Q: What surface of the target does this nanobody cover?

A: The target is a bacterial YCII-related domain-containing protein, and the modelled site spans a helical face, nearby strands and the loops around them.

Q: Here are the sequences, each numbered sequentially, with no antibody numbering scheme.

Target: MPKYIYIYHGGSKPETEAEQQRVMAAWGAWMEDLGPKLADGGAPVGQSKTVTKDGVSDDGGANPISGYSMVEATDHDEAAKMAAGCPILDDGGTVEIAEILPM

Starting nanobody: EVQVVESGGGLVQPGGSLRLSCAASGFTLGNPAFLVGWYRQAPGNQHERVAIIDWRGKTDYPDSVKGRFTISRDNAKNTGYLQMNSLKSEDTAVYYCAALLFSIPVFDYWGQGTQVTVSS

Folding the sequences together gives this model.
């Protein structure tokens, strides 16, 4: 089955206990809904650096990554439909989706 | 509602053993969204991580407890455990179970803590 990377961008840190509860519950529920299609739960990431010909910047540009996961899906449209439930979308973030091409 | 509740603390003599429990509700401990960890704080000190277990079951321990403490979970009971062996007086602390959001850098959710006292 084709594999897709979900790259999370943005999102915001919850400021209240009520928001913390909502965020934890929402992420848990979404990951359970993904179920066996979740190939790798992924990891959060820290602050980005960007390397170019001209040097190193201490940021990820306009849209730095916040974390990633990997899923299996029949096609890109299914992978996108699955990502529509991601809680980061309610917290000012986005999910970038690309196929991990078979070797 | 996401919660973790610690239990099993108490008074124990040096060299003794104790098993702490972390009852989770509102989420499943085997859920890939979460890491589960145990932390401790003695008076006047910062919180110290003493064990962490990820969704695959991989564990990590600092040198101060490695070989003496074992983290585990029972997904059927939705409960995590910290087995503490060969306890020393310096292990005296309040022990906290924490659920950590794994997929993005957000925050951890802590229980209320359970006191462990190692004394003659």
């Amino acid at each position: 089955m084709p594999k897709y990377i979900y790259i999370y961008h943005g999102g915001s840190k919850p400021e209240t206990e009520a928001e913390q509860q909502r965020v934890m519950a929402a992420w848990g529920a979404w990951m359970e809904d993904l179920g066996p299609k979740l190939a790798d739960g992924g990891a959060p990431v820290g602050q980005s650096k960007t390397v170019t010909k001209d040097g190193v910047s201490d940021d990820g540009g306009a849209n730095p990554i916040s974390g990633y996961s990997m899923v299996e899906a029949t096609d890109h449209d299914e992978a996108a439909k699955m990502a529509a439930g991601c809680p980061i979308l309610d917290d000012g973030g986005t999910v970038e989706i690309a196929e991990i091409l078979p070797m | 509602e996401v919660q973790v509740v610690e239990s099993g603390g108490g008074l124990v003599q040096p060299g003794g053993s104790l098993r702490l429990s972390c009852a989770a509700s509102g989420f499943t401990l085997g859920n890939p969204a979460f890491l589960v960890g145990w932390y401790r704080q003695a008076p006047g000190n910062q919180h110290e991580r003493v064990a962490i277990i990820d969704w695959r079951g991989k564990t990590d321990y600092p040198d101060s407890v490695k070989g003496r403490f074992t983290i585990s979970r029972d997904n059927a009971k939705n409960t995590g455990y910290l087995q503490m062996n060969s306890l020393k007086s310096e292990d005296t602390a309040v022990y906290y179970c924490a659920a950590l959001l794994f997929s993005i850098p957000v925050f951890d959710y802590w229980g209320q803590g359970t006191q462990v006292t190692v004394s003659s």

How is each mutation judged?

A: Each trial is compared with the template, the best design so far. All structures and outcomes are computed, not measured in an assay.

Q: Could p.Asn31Arg boost the binder's affinity?

A: No, it likely reduces binding. Neither the start nor this CDR1 variant is placed reliably on the target, so contacts cannot say why. The start remains the template.

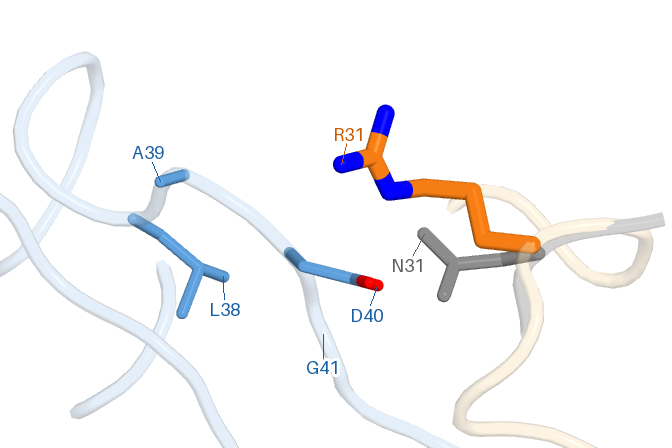
p.Asn31Arg, with the old binder overlaid on the new pose: old side chain gray, new orange, and target Leu38 to Gly41 blue. Here and below, any dashes link polar atoms that lie close in one sampled model; a bond that most other predictions lack is treated as absent in the text.

Q: Is p.Ser103Gly/p.Val106Gly deleterious to binding?

A: No, it is predicted to be highly advantageous, and becomes the template. The binder now takes a defined position, with CDR3 Gly103 grazing target Tyr8, Trp27, Ser66 and their neighbours, and Gly106 brushing target Lys13. Losing side chains may let the loop bend or fit closer, though neither mutation can be credited alone.

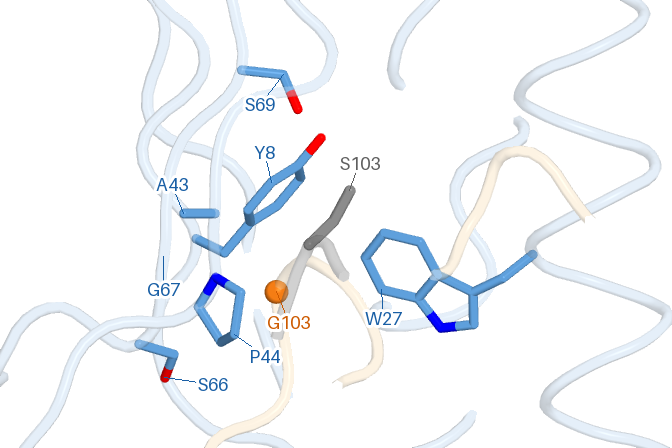
p.Ser103Gly among target Tyr8, Trp27, Pro44 and Ser66.

Q: Explain what p.Asp108Trp does to binding.

A: It severely impairs predicted binding. The backbone of CDR3 Asp108 hydrogen-bonds to target Lys13, whereas the tryptophan variant has no dependable placement. The bulky ring may disturb the loop's shape.

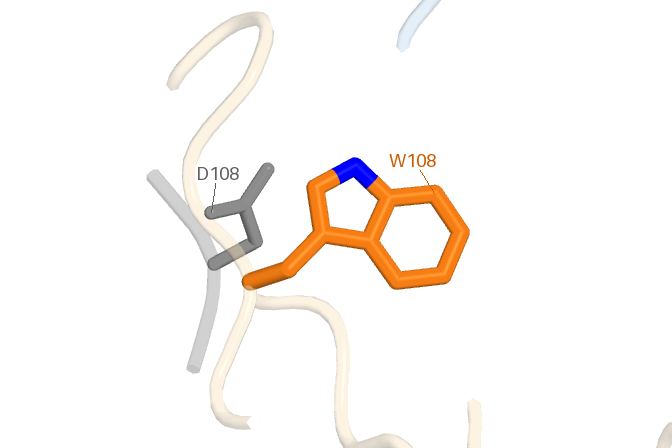
p.Asp108Trp, with no target residue close enough to draw.

Q: Would ordering p.Gly103Gln/p.Phe107Glu give me a better binder?

A: No, a much worse one is expected, with no clear binding position. Glutamine may crowd the space around binder Gly103, while glutamate replaces a ring lying against target Lys13, Pro14, Gln20, Val23 and Met24 with a charge. Either could be responsible.

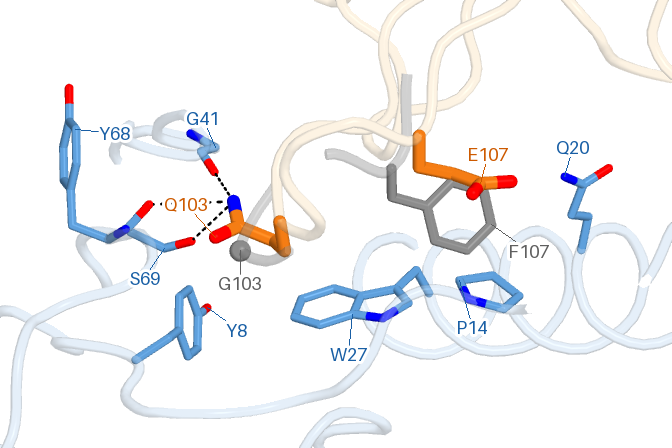
p.Gly103Gln/p.Phe107Glu with target Tyr8, Pro14, Gln20 and Trp27.

Q: Can the p.Leu35Tyr variant out-bind the template?

A: No, the prediction is a tie, so leucine stays. CDR1 Leu35 rests on target Ala43; tyrosine instead hydrogen-bonds to the backbone of target Gly42, and binder Phe102 gains packing against target Tyr8 and Trp27. The exchange apparently balances out.

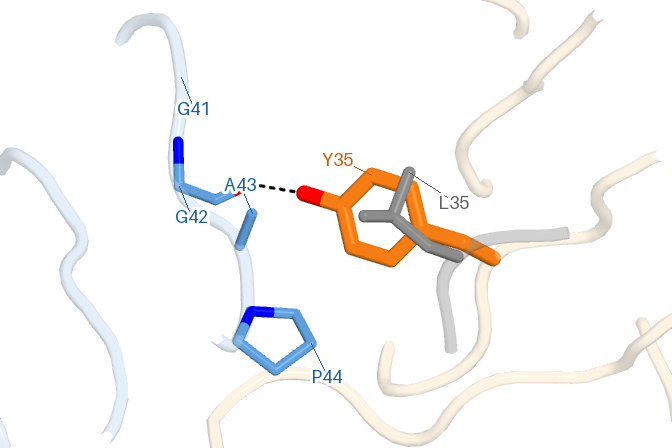
p.Leu35Tyr beside target Gly41 to Pro44.

Q: So if I introduce p.Pro32Arg, does binding go down?

A: No, predicted binding holds steady, and the template is kept. Arginine retains the CDR1 proline's contacts with target Met31 and Glu32, but not Gly28. Binder Arg56 also loses its hydrogen bond to the backbone of target Gly35, at no evident net cost.

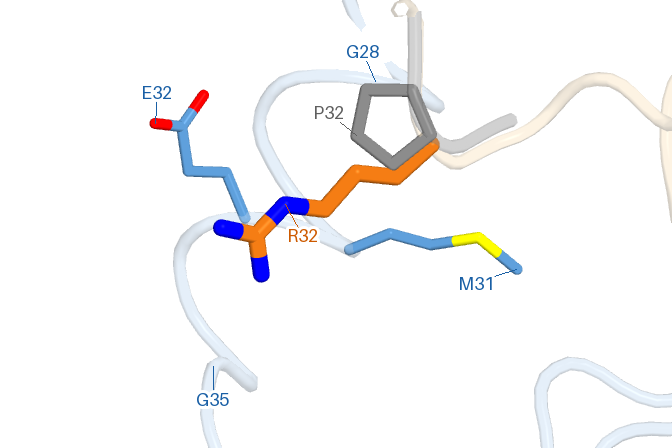
p.Pro32Arg near target Gly28, Met31 and Glu32.

Q: Could p.Asp108Ser strengthen binding?

A: No, it likely weakens it greatly. The backbone hydrogen bond to target Lys13 disappears, binder Phe107 and Tyr109 leave that lysine, and binder Ile104 leaves target Ser12. Since small serine and large tryptophan both fare badly, aspartate may help hold CDR3 in shape.

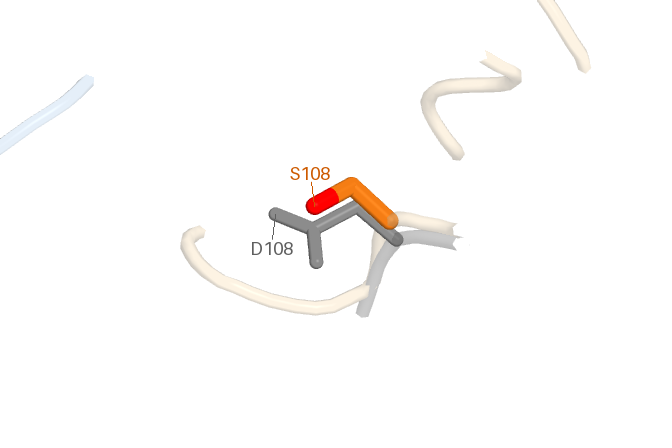
p.Asp108Ser, with no target residue within drawing range.

Q: Is p.Leu35Phe/p.Leu100Phe deleterious?

A: Yes, strongly so in the prediction. Binder Leu35 contacts target Ala43 and binder Leu100 skims target Pro44, but with two phenylalanines no reliable complex emerges. Position 35 tolerates tyrosine, so crowding from position 100, or from both rings together, seems plausible.

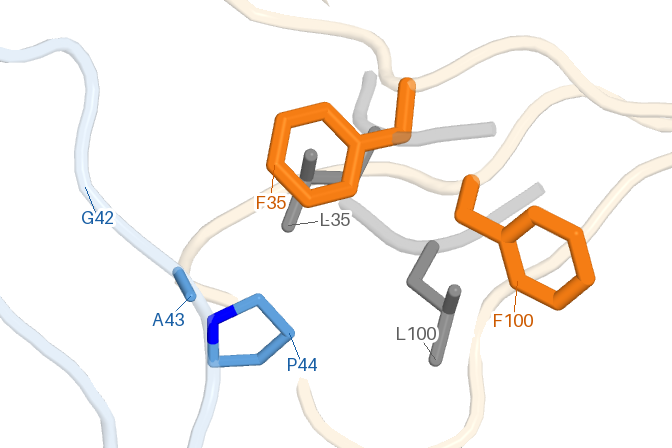
p.Leu35Phe/p.Leu100Phe by target Gly42, Ala43 and Pro44.

Q: What does p.Phe102Val do to binding?

A: It greatly enhances predicted binding and joins the template. In CDR3, phenylalanine contacts target Met31, Gly41, Gly42 and Ala43; valine trades Gly41 for Trp27, and binder Leu100 now packs against target Pro44. The smaller hydrophobic side chain may seat the loop better, outweighing losses that include a salt bridge from binder Lys58 to target Asp40.

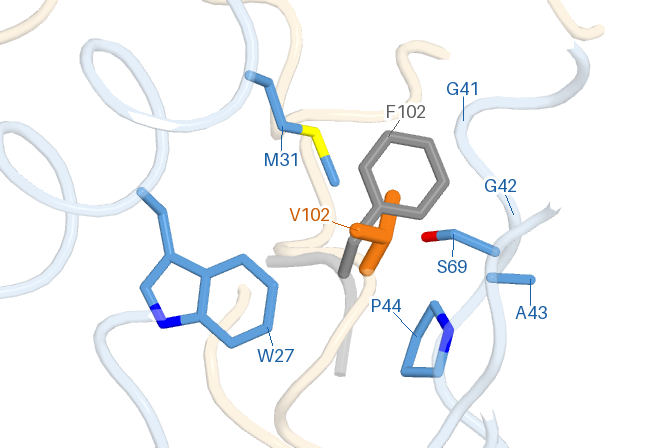
p.Phe102Val among target Trp27, Met31, Gly42 and Ala43.

Q: Would p.Phe34Tyr/p.Leu35Val give me a better binder than I have now?

A: No, a worse one is predicted. Tyr34 keeps phenylalanine's contact with target Met24 and adds hydrogen bonds to the target backbone at Met24 and Gly28. However, the shorter Val35 gives up target Ala43 and only grazes Pro44, while binder Gly26 and Asn31 lose their hydrogen bonds. CDR1 may be shifting unfavorably.

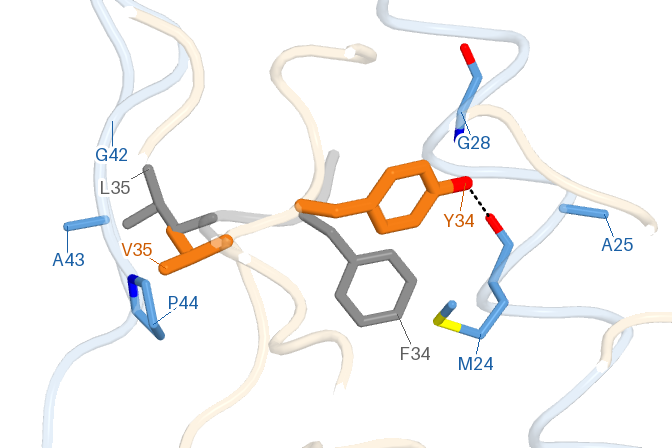
p.Phe34Tyr/p.Leu35Val with target Met24, Gly28, Ala43 and Pro44.

Q: Can p.Asn31Trp out-bind the template?

A: No, it is expected to fall short. Asparagine hydrogen-bonds to the backbone of target Met24, whereas tryptophan lies across Met24, Ala25 and Gly28. Arginine also ranks lower, suggesting that a compact polar side chain suits this stretch of helix.

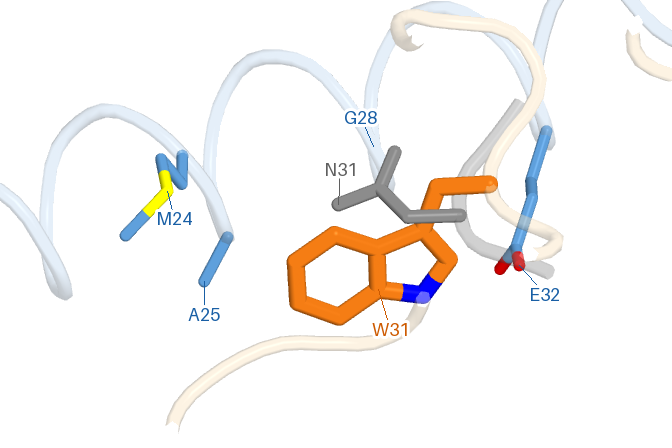
p.Asn31Trp against target Met24, Ala25 and Gly28.

Q: If I introduce p.Phe107Arg, does binding go down?

A: Yes, predicted binding drops sharply. Arginine keeps target Lys13, Pro14 and Val23 and hydrogen-bonds to the Ser12 backbone, but loses Gln20 and Met24. Some CDR1 contacts go too. This largely nonpolar patch probably prefers a ring to either charge, consistent with the earlier glutamate variant.

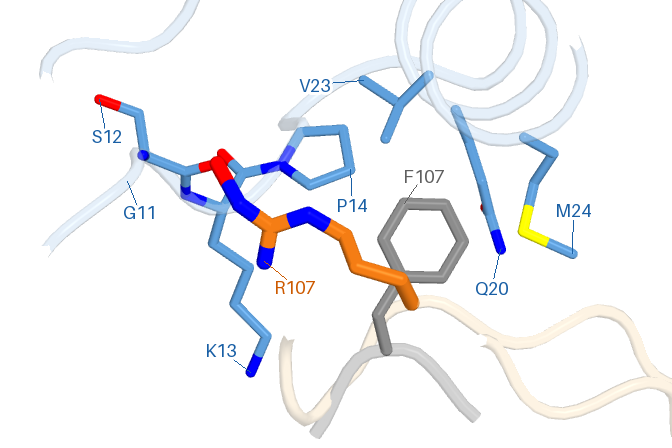
p.Phe107Arg among target Ser12, Lys13, Pro14, Val23 and Met24.

Q: Could p.Gly106Arg boost affinity?

A: No, binding likely stays level, so glycine remains. Both residues merely brush target Lys13, suggesting room for a long side chain. Binder Ile104 regains contact with target Trp27 without evident benefit.

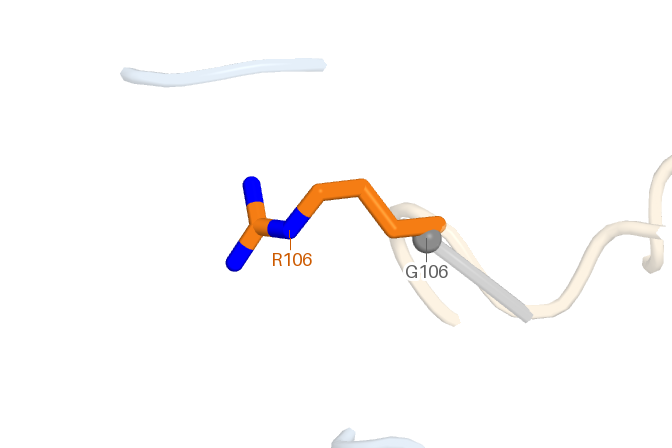
p.Gly106Arg, with no target residue near enough to show.

Q: Is p.Trp55Lys/p.Leu101Val harmful to binding?

A: Yes, it is predicted to be very harmful. CDR2 Trp55 packs against target Leu38, while lysine hydrogen-bonds to its backbone instead. Binder position 101 keeps target Trp27, but CDR1 contacts rearrange. Reduced hydrophobic bulk at either position may be the cause.

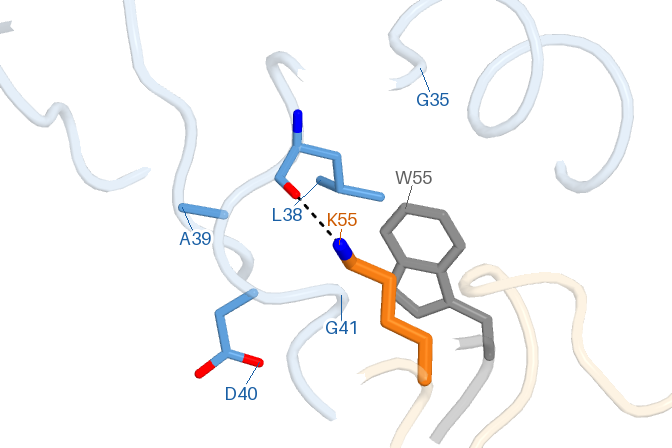
p.Trp55Lys near target Leu38, Ala39 and Asp40.

Q: Explain the effect of p.Leu101Phe/p.Pro105Arg.

A: It leaves modelled binding essentially unchanged and is not carried forward. Phenylalanine extends leucine's contact with target Trp27 to Val23 and Met24. Arginine exchanges proline's contact with target Ser66 for Val45 and Gly46, hydrogen-bonding to the target backbone at Gly46 and Ile65. These added contacts bring no net gain.

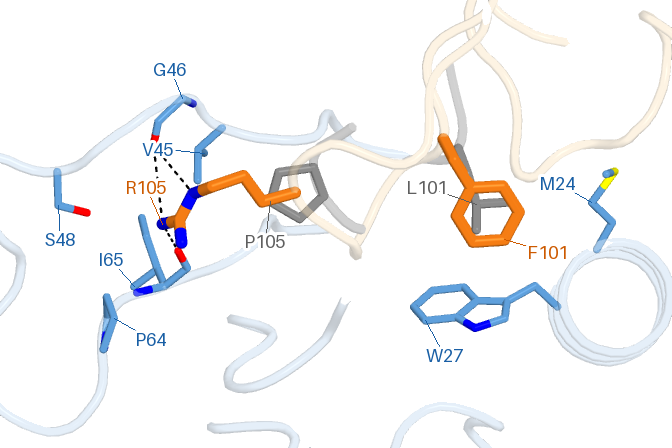
p.Leu101Phe/p.Pro105Arg with target Met24, Trp27, Val45, Gly46 and Ile65.

Q: Would ordering p.Gly26Gln/p.Phe34Leu get me a better binder?

A: Yes, a better one is predicted, and it becomes the template. Position 26 keeps its backbone hydrogen bond to target Gln21, and position 34 stays on target Met24. Binder Val2, Ala33 and Tyr109 gain packing against target Gln21, Met31 and Lys13 respectively, while binder Val102 loses Met31. The benefit may be indirect, and neither mutation is tested alone.

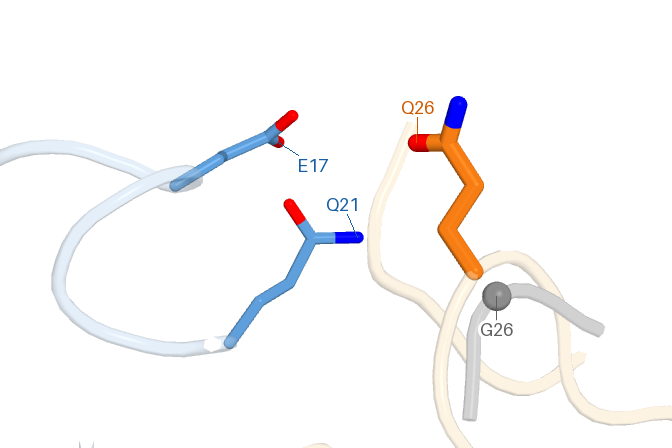
p.Gly26Gln beside target Glu17 and Gln21.

Q: Can p.Asn31Phe/p.Trp55Val out-bind this template?

A: No, it falls far short in the prediction. Phenylalanine loses asparagine's hydrogen bond to target Met24 and finds no stable partner. Valine contacts target Met31 and Gly41 in place of Leu38, and binder Pro32 comes off the target helix. Either mutation could contribute.

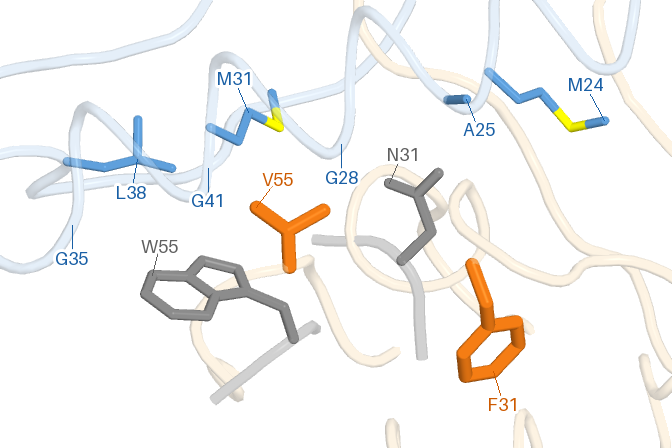
p.Asn31Phe/p.Trp55Val with target Met24, Met31, Leu38 and Gly41.

Q: Which design ranks highest overall?

A: The one carrying p.Gly26Gln/p.Phe34Leu/p.Phe102Val/p.Ser103Gly/p.Val106Gly. It has a confidently modelled interface and is predicted to bind far better than the start.

Its sequence: EVQVVESGGGLVQPGGSLRLSCAASQFTLGNPALLVGWYRQAPGNQHERVAIIDWRGKTDYPDSVKGRFTISRDNAKNTGYLQMNSLKSEDTAVYYCAALLVGIPGFDYWGQGTQVTVSS

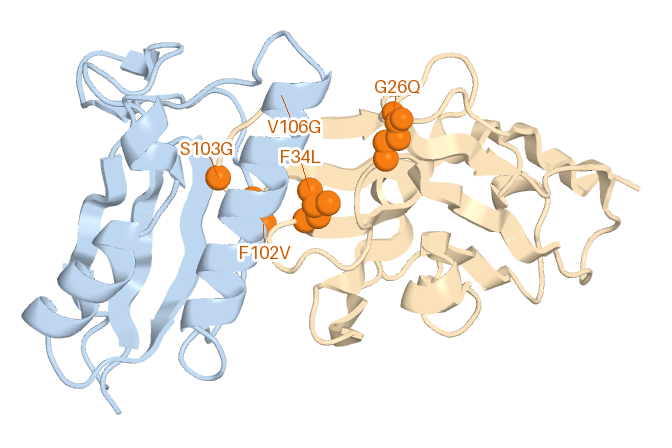
The whole final complex, with the target pale blue, the binder pale orange and side chains differing from the start as orange spheres.

Q: What does this target want from a binder?

A: The predictions favor a CDR3 with compact residues at its centre: Val102 against target Trp27, Gly42 and Ala43, and Gly103 hydrogen-bonding through its backbone to target Ser66. They also favor aromatic Phe107 on target Pro14, Val23 and Met24, with Asp108 supporting the contacts around target Lys13. In the other loops, they prefer small, polar Asn31 at the backbone of target Met24 and, on evidence from paired mutations only, Gln26, Leu34 and bulky Trp55 on target Gln21, Met24 and Leu38 respectively.

Binder positions 32, 105 and 106 appear to accept arginine without gain. The predictions argue against charge at binder position 107, replacing Asp108, and large side chains at 31, 102 and probably 100 and 103.